# Reading an antibody interface on MqsR

The surface in question on MqsR, a motility quorum-sensing regulator from Chromatiales, is made of several strands, their neighbouring loops and a small piece of helix. It mixes charged side chains with aromatic ones, and the binder that covers it is an antibody Fv.

Target sequence: MVSNERFASACRDTPSYALSRVIELAKTGRVRYAGSRVQRDVENLAYRPEDVHRCLASLNACHFHRSEQYEPSGPWFDVYHVRYAGPADAVDELYVKLKLGPNCLVVVLASFHRER

Starting binder: VH: EVQLLESGGGLVQPGGSLRLSCAASGFTFSSYAMSWVRQAPGKGLEWVSSISPFGGFTYYADSVKGRFTISRDNSKNTLYLQMNSLRAEDTAVYYCARYGQYGGGGKITLPVWGQGTTVTVSS VL: QAVLTQPASLSASPGASASLTCTLRSGISVGRFPIYWYQQKPGSPPQYLLRYFSDSDKQQGSGVPSRFSGSKDASANAGILLISGLQSEDEADYYCMILHGNRRVFGGGTKLTVL

Co-folded model of the target and the binder:
């Protein structure tokens, strides 16, 4: 067993990353998916990359839910809950989790899916 | 003026049920997550349950999970707590509380509280 | 072991300072959590006072006097509520809180008596 003690997620009510920087990077298409799960979830929404970028560029402070850290000394992730009119003209209620990559040059998208 | 008003408390026997209500006014109810927090006589605060603005996410303390159900009716600006299989240790004042928003104390803070409603579980 | 531990009582004189501690359980680092503070007077619901994560990430509750402030003592693994210039109206119960996982966890509370 790796450990009997597990750190509970740490949470806080302020973003770890400047939303203006997230929006700037989204508008210029500097968005990377953290893994194949994110890619599949985006495809399941029928979103193209520009739909994802446009959604991220539409974020504002009222969408912010909380910032979470899952590991001691690990990265913080900012979680947003957003209602967004997707490409099929349906309003999607989305769970969006992100961080900024090294030197704040790219948005690393860790979750992008309908709220479950 | 922002107000939260709890009701539905009373005396109930162990194993019984009660439904608490919290009427909200003075703000856009559907924009805020809500919580129930209780306080046993002479004791400290205990978080009981929370619900997201649209009701899609619910959270419970281990001590009440499986027995209590939080819900909301945004068309009536009302938060509910259905309490089943009540035990003596559920005896408390039950407070309705509203979460903050970003820039107004954050979504973790509980900046607005009602006056509470008393639940007594006794034979 | 409780997640948050507060002393049951504390006494201080009017005009002095009171330092109320909120100690996190071993294995939960205070540096990772905002500490939220609430005041409760007899017969009343709690009132939000402030939160403290760091000197650059803190927030005073609406209408809360500046003589209330938050800090952390990393060596003691504790959040601190400092009340300076104590007044008789500061006599109350004080609770700390953190969000631990998806649960709000309160400390047991400290009864502050102003002599």
């Amino acid at each position: 067993m790796v450990s009997n003690e597990r750190f509970a997620s740490a949470c806080r009510d302020t973003p770890s990353y400047a939303l203006s920087r997230v929006i700037e990077l989204a508008k210029t298409g500097r968005v990377r998916y953290a893994g194949s799960r994110v890619q599949r979830d985006v495809e399941n929404l029928a979103y193209r990359p520009e739909d994802v970028h446009r959604c991220l560029a539409s974020l504002n402070a009222c969408h912010f839910h909380r910032s979470e850290q899952y590991e001691p000394s690990g990265p913080w992730f900012d979680v947003y809950h957003v209602r967004y009119a997707g490409p099929a003209d349906a309003v999607d209620e989305l769970y969006v989790k992100l961080k900024l990559g090294p030197n704040c040059l790219v948005v690393v998208l860790a979750s992008f899916h309908r709220e479950r | 003026e922002v107000q939260l008003l709890e009701s539905g408390g009373g005396l109930v026997q162990p194993g019984g049920s009660l439904r608490l209500s919290c009427a909200a006014s003075g703000f856009t109810f559907s924009s805020y997550a809500m919580s129930w927090v209780r306080q046993a006589p002479g004791k400290g605060l205990e978080w009981v349950s929370s619900i997201s603005p649209f009701g899609g996410f619910t959270y419970y303390a281990d001590s009440v999970k499986g027995r209590f159900t939080i819900s909301r009716d945004n068309s009536k600006n009302t938060l509910y707590l259905q309490m089943n299989s009540l035990r003596a240790e559920d005896t408390a004042v039950y407070y309705c509380a509203r979460y903050g928003q970003y820039g107004g104390g954050g979504k973790i803070t509980l900046p607005v509280w009602g006056q509470g409603t008393t639940v007594t579980v006794s034979s | 072991q409780a997640v948050l531990t507060q002393p049951a009582s504390l006494s201080a004189s009017p005009g002095a300072s009171a330092s109320l501690t909120c100690t996190l359980r071993s294995g939960i680092s205070v540096g990772r959590f905002p500490i939220y503070w609430y005041q409760q007077k007899p017969g009343s619901p709690p009132q939000y006072l402030l939160r403290y994560f760091s000197d650059s990430d803190k927030q005073q509750g609406s209408g809360v006097p500046s003589r209330f402030s938050g800090s952390k003592d990393a060596s003691a693994n504790a959040g601190i509520l400092l009340i300076s210039g104590l007044q008789s109206e500061d006599e109350a119960d004080y609770y700390c809180m953190i969000l631990h996982g998806n649960r709000r966890v309160f400390g047991g509370g400290t009864k502050l008596t102003v002599l």

All structures and binding outcomes here are computed predictions, not measurements. Each design is built on the best so far, the incumbent, and compared with it. Binder residues are labelled heavy or light, and numbering runs sequentially along each chain rather than by an antibody scheme.

## The light chain's second and third loops

The first design pairs light F53→Y with light H100→Y, and its predicted binding outlook is positive. The starting binder has no reliable placement on the target, whereas this one does. Light Y53, in CDR-L2, lies against target R12 and hydrogen-bonds to it, while light Y100, in CDR-L3, rests on target A8. Tyrosine adds a hydroxyl to the phenylalanine ring, which plausibly suits an arginine neighbour, but neither mutation can be credited alone. Both are carried forward.

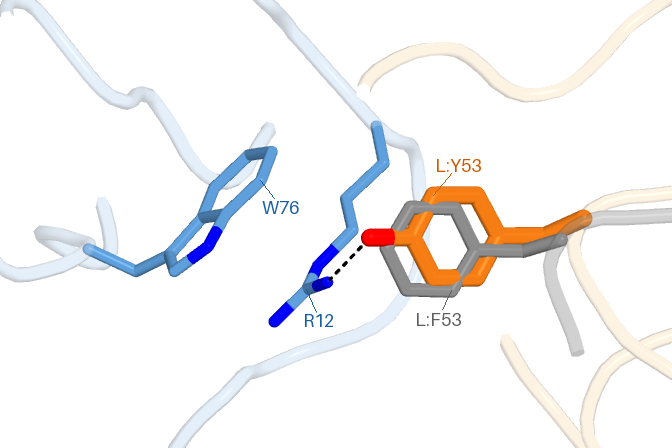
Light F53→Y near target R12 and W76, with the old side chain gray, the new one orange and target residues blue. Here and below, any dashes link polar atoms that lie close in one sampled model; the text follows the consensus of the predictions, so the two can differ.

## Heavy CDR-H2 and other contact loops

With heavy F57→Y, the binder is predicted to hold the target less tightly. Heavy F57 nestles among target H81, E93, L94, Y95 and E115, and the tyrosine version has no dependable pose. This site may lack room for a hydroxyl, or a partner for it. The incumbent stays.

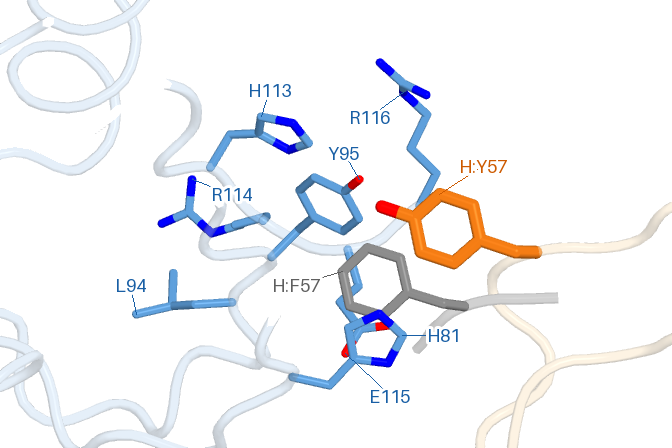
Heavy F57→Y among target H81, L94, Y95 and E115.

Predicted binding with heavy G56→R and light D57→Q worsens sharply. In the incumbent, the backbone of heavy G56 hydrogen-bonds to target E93, and light D57 touches and hydrogen-bonds to target T14. The variant cannot be placed with confidence. Arginine may crowd a turn suited to glycine, or the longer, uncharged glutamine may fit CDR-L2 poorly. The two effects cannot be separated, and both mutations are dropped.

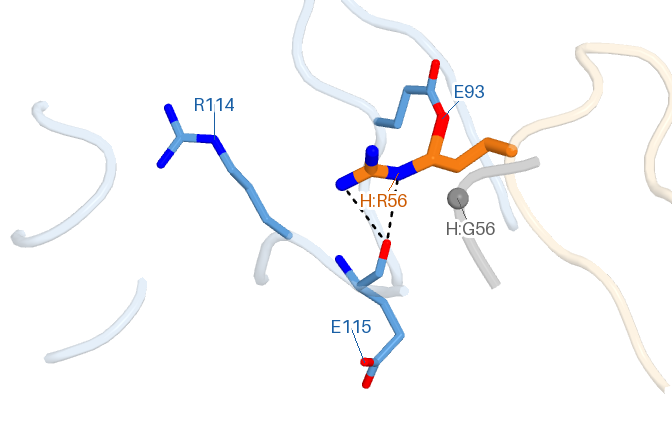
Heavy G56→R beside target E93, R114 and E115.

As far as modelled binding goes, heavy F54→W with heavy K107→G is neutral. The larger ring keeps the contacts with target R83 and E93 and also reaches V82. In CDR-H3, heavy K107 shares a backbone hydrogen bond with target D13, whereas the glycine only grazes target H65. Heavy Y102 also shifts from target P15 and A61 to C62, H63 and H65. Gains and losses may cancel, and neither mutation is kept.

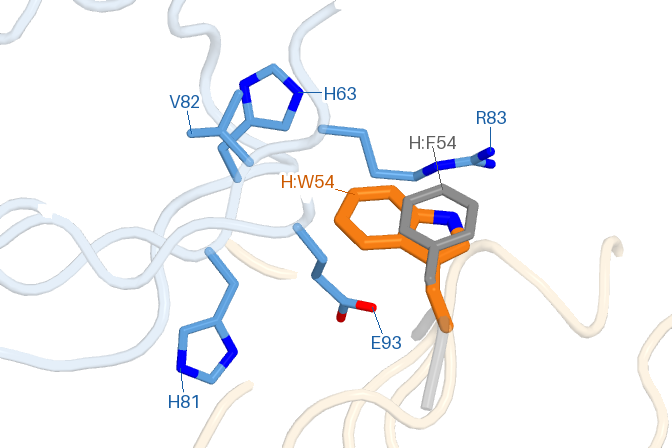
Heavy F54→W near target V82, R83 and E93.

## Light CDR-L1 and heavy CDR-H3

For light R32→M, the predicted binding outlook is strongly negative. The arginine lies on target A10 and P72 and hydrogen-bonds to the backbone of A8 and to both backbone and side chain of Q69. With methionine, no convincing pose emerges. A flexible, nonpolar chain may give up those bonds without supplying anything in return. The incumbent stands.

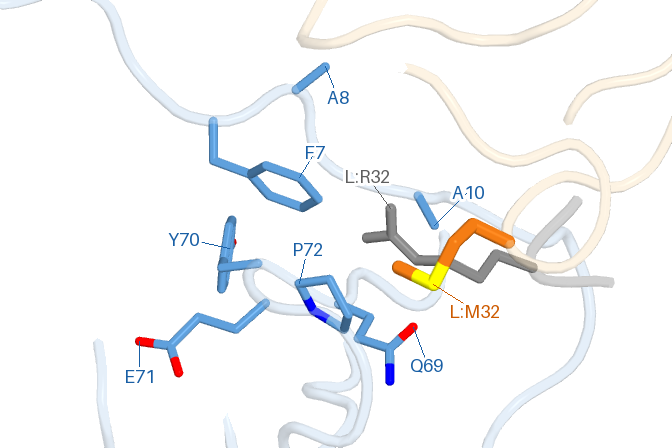
Light R32→M near target A8, A10, Q69 and P72.

With heavy L110→P, the binder is predicted to grip the target far more tightly. Neither leucine nor proline makes lasting contact with the target from this CDR-H3 position. Elsewhere, heavy Y102 and heavy I108 settle onto target T14, and heavy S52 meets target H81. Light D57 lets go of target T14, and light R32 loses its bond to the backbone of target Q69. Because proline restricts the backbone, a reasonable inference is that it steadies the loop in a useful shape. This design becomes the incumbent.

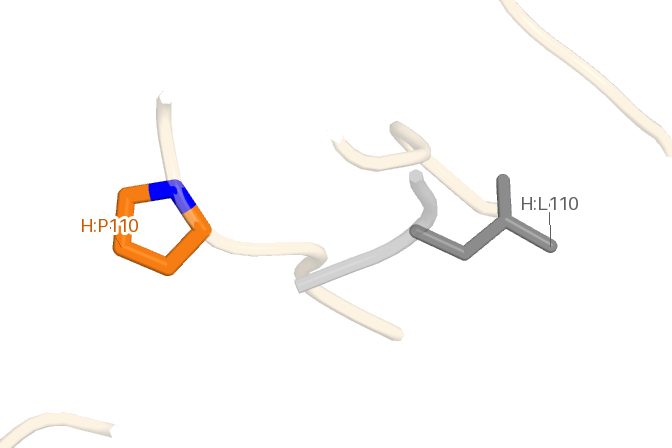
Heavy L110→P, with the old binder laid onto the new pose and no target residue near enough to draw.

Computed binding with light P34→Y worsens greatly. Tyrosine retains proline's contacts with target R12 and D13 and adds a hydrogen bond to T14. However, light Y36 and light L99 stop packing against target D13, and heavy I108 leaves target T14. The bulky ring probably displaces its neighbours, at a cost that one new hydrogen bond does not repay. Proline stays.

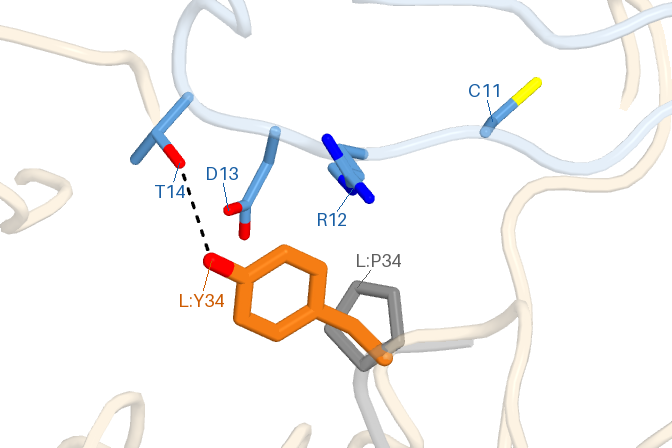
Light P34→Y alongside target C11, R12, D13 and T14.

As far as predicted binding goes, light R32→F with light Y36→H is highly detrimental. In the incumbent, light R32 touches target A10, hydrogen-bonds to Q69 and pairs backbone to backbone with C11. Light Y36 presses against target D13 and hydrogen-bonds to it. The variant has no trustworthy pose. The shorter histidine might fail to reach target D13, but this design alone cannot assign the loss to either mutation. Neither is retained.

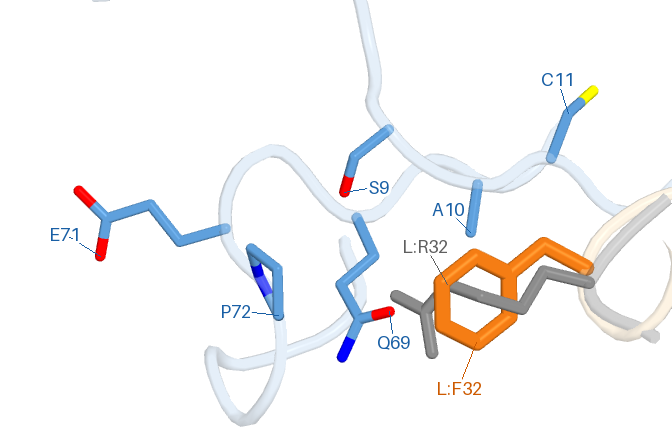
Light R32→F near target A10, C11 and Q69, with the variant laid onto the earlier design's pose.

For heavy G103→V, the computed binding outlook is positive. Glycine and valine alike only brush target A61, so local contacts do not explain the gain. The changes appear in CDR-H2, where heavy S52 gains a hydrogen bond to target E115 and heavy G56 loses its bond to target E93. Heavy P53 and heavy F54 replace heavy S52 and heavy F57 against target H81. Valine may act indirectly, by limiting the flexibility of CDR-H3. It joins the incumbent.

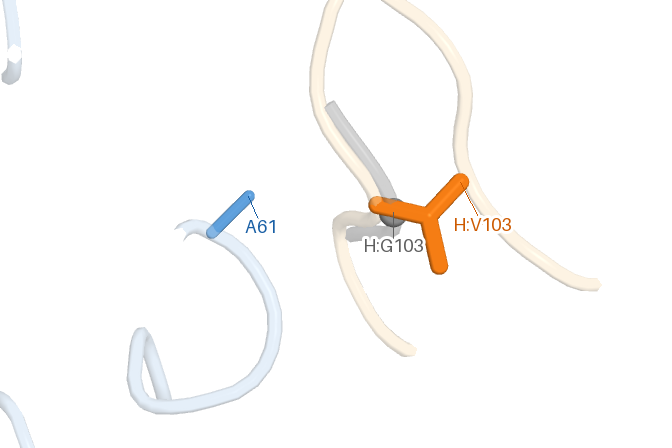
Heavy G103→V beside target A61.

With light R32→F alone, the binder is expected to bind about as tightly. The arginine's hydrogen bonds to target S9 and Q69 disappear, as does its contact with P72, but phenylalanine stays on A10 and forms a backbone bond with C11. Heavy Y59 gains a hydrogen bond to target E5 and heavy Q101 one to the backbone of target F64, while light N102 loses its bond to target R66.

Arginine is thus replaceable in this setting, perhaps because a rigid ring compensates better than methionine. The result also points to light Y36→H as the likelier cause of the earlier pair's loss, although the incumbent has changed in between. The phenylalanine is not adopted.

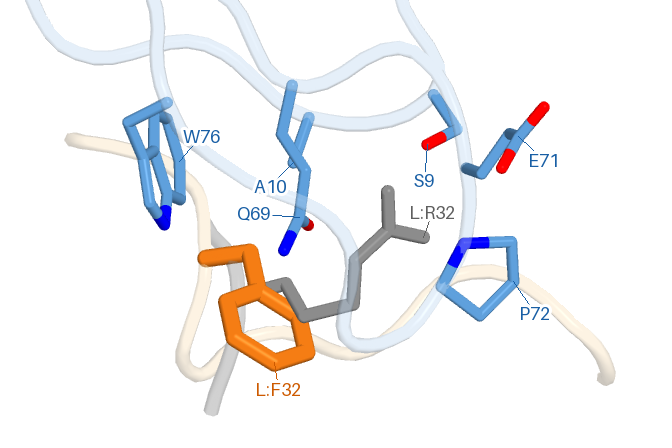
Light R32→F near target S9, A10, Q69 and P72.

## The patch around target H81 and E115

Predicted binding with heavy P53→N holds. Asparagine leans on target H81 as proline does, and heavy Q101 gains a hydrogen bond to the backbone of target F64. The proline ring seems dispensable here, but without a clear advantage the incumbent remains.

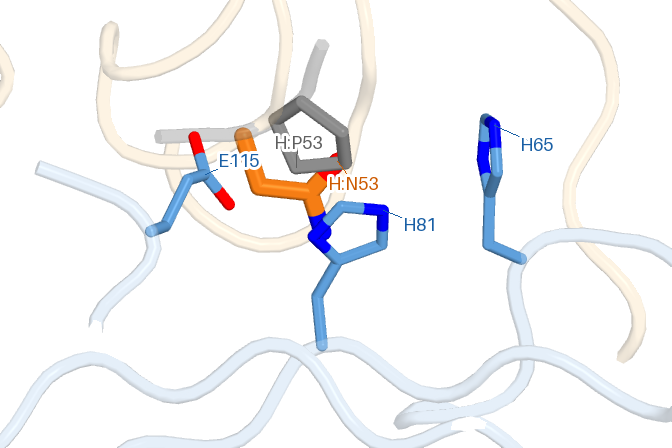
Heavy P53→N near target H65, H81 and E115.

As far as computed binding goes, heavy F54→Y is neutral. Both residues cover target H81, V82, R83, E93 and E115. Tyrosine adds hydrogen bonds to the backbone of target H81 and R83, while its own backbone keeps the bond to E115 and loses the one to R116. Together with the tryptophan design, this suggests that an aromatic face matters more than the particular ring. Phenylalanine stays.

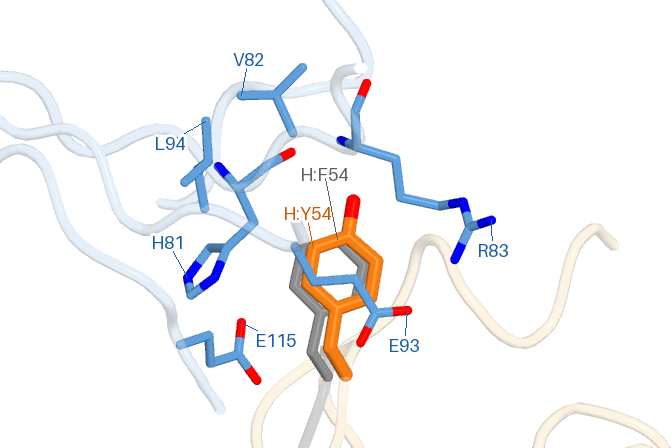
Heavy F54→Y among target H81, V82, R83, E93 and E115.

For heavy G56→A, the modelled binding outlook is negative. Alanine touches target E115 and R116 but lacks glycine's backbone hydrogen bond to E115. Heavy S52 also loses its bond to target E115, and heavy F54 its backbone bonds to target E115 and R116. A new bond from heavy Q101 to the backbone of target F64 does not make up the difference. Even a methyl group seems enough to disturb this turn, and glycine is retained.

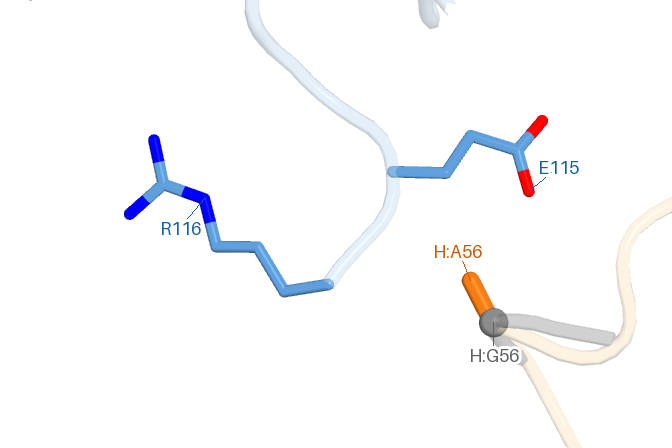
Heavy G56→A beside target E115 and R116.

With heavy F57→H and light R51→G, the binder is predicted to bind less tightly. Histidine still meets target Y95 and E115 but no longer E5. Light R51, a framework residue, lies against target D13 and forms a salt bridge with it, whereas glycine makes no lasting contact. Light R32 trades a bond to target S9 for one to the backbone of Q69, light P34 reaches target C11, and heavy Q101 bonds to the backbone of target F64. Reduced packing, the lost charge pair or both could be responsible. Neither mutation is kept.

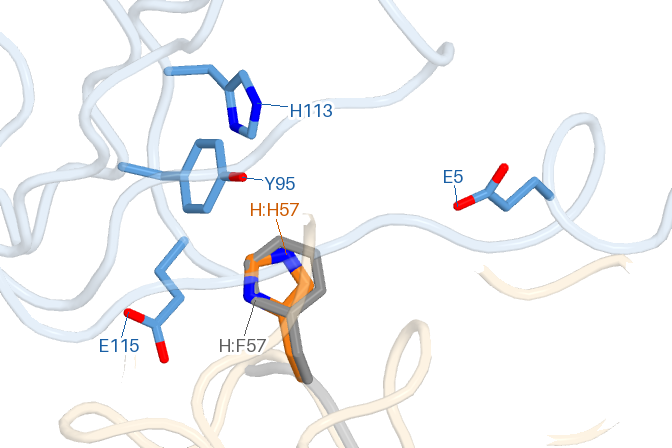
Heavy F57→H near target E5, Y95, H113 and E115.

## The whole interface

The best design of the series carries light F53→Y, light H100→Y, heavy L110→P and heavy G103→V. It is predicted to bind far better than the start, with a confidently modelled interface.

Final binder: VH: EVQLLESGGGLVQPGGSLRLSCAASGFTFSSYAMSWVRQAPGKGLEWVSSISPFGGFTYYADSVKGRFTISRDNSKNTLYLQMNSLRAEDTAVYYCARYGQYVGGGKITPPVWGQGTTVTVSS VL: QAVLTQPASLSASPGASASLTCTLRSGISVGRFPIYWYQQKPGSPPQYLLRYYSDSDKQQGSGVPSRFSGSKDASANAGILLISGLQSEDEADYYCMILYGNRRVFGGGTKLTVL

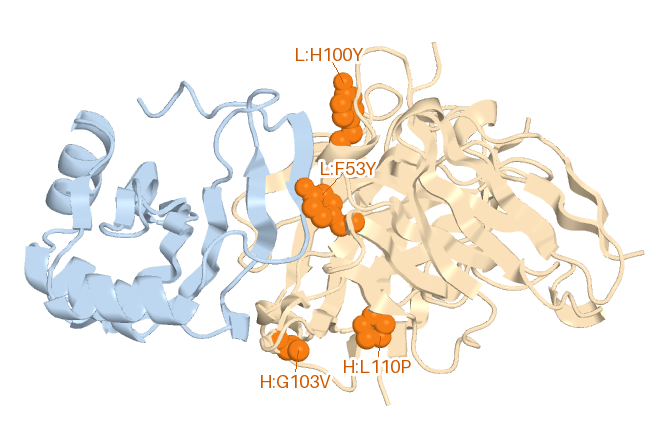
The final complex, with the target pale blue, the binder pale orange and side chains that differ from the start as orange spheres.

Around target R12, D13 and T14, the predictions favor complementary charges and hydrogen-bonding side chains. Light R51 and light Y36 engage target D13, light Y53 and light D57 meet target R12, and heavy Y102 and heavy I108 cover target T14. Compact light P34 is preferred to a bulky tyrosine. Light position 32 accepts arginine or phenylalanine, while methionine fares poorly.

Around target H81, Y95 and E115, the predictions favor an aromatic ring at heavy 54, phenylalanine at heavy 57 and glycine at heavy 56, with the turn's backbone free to bond to target E115. In CDR-H3 they favor proline at heavy 110 and valine at heavy 103, probably for loop shape, since neither makes much contact. They argue against adding bulk at heavy 56, putting a polar ring at heavy 57 or stripping target D13 of its partners.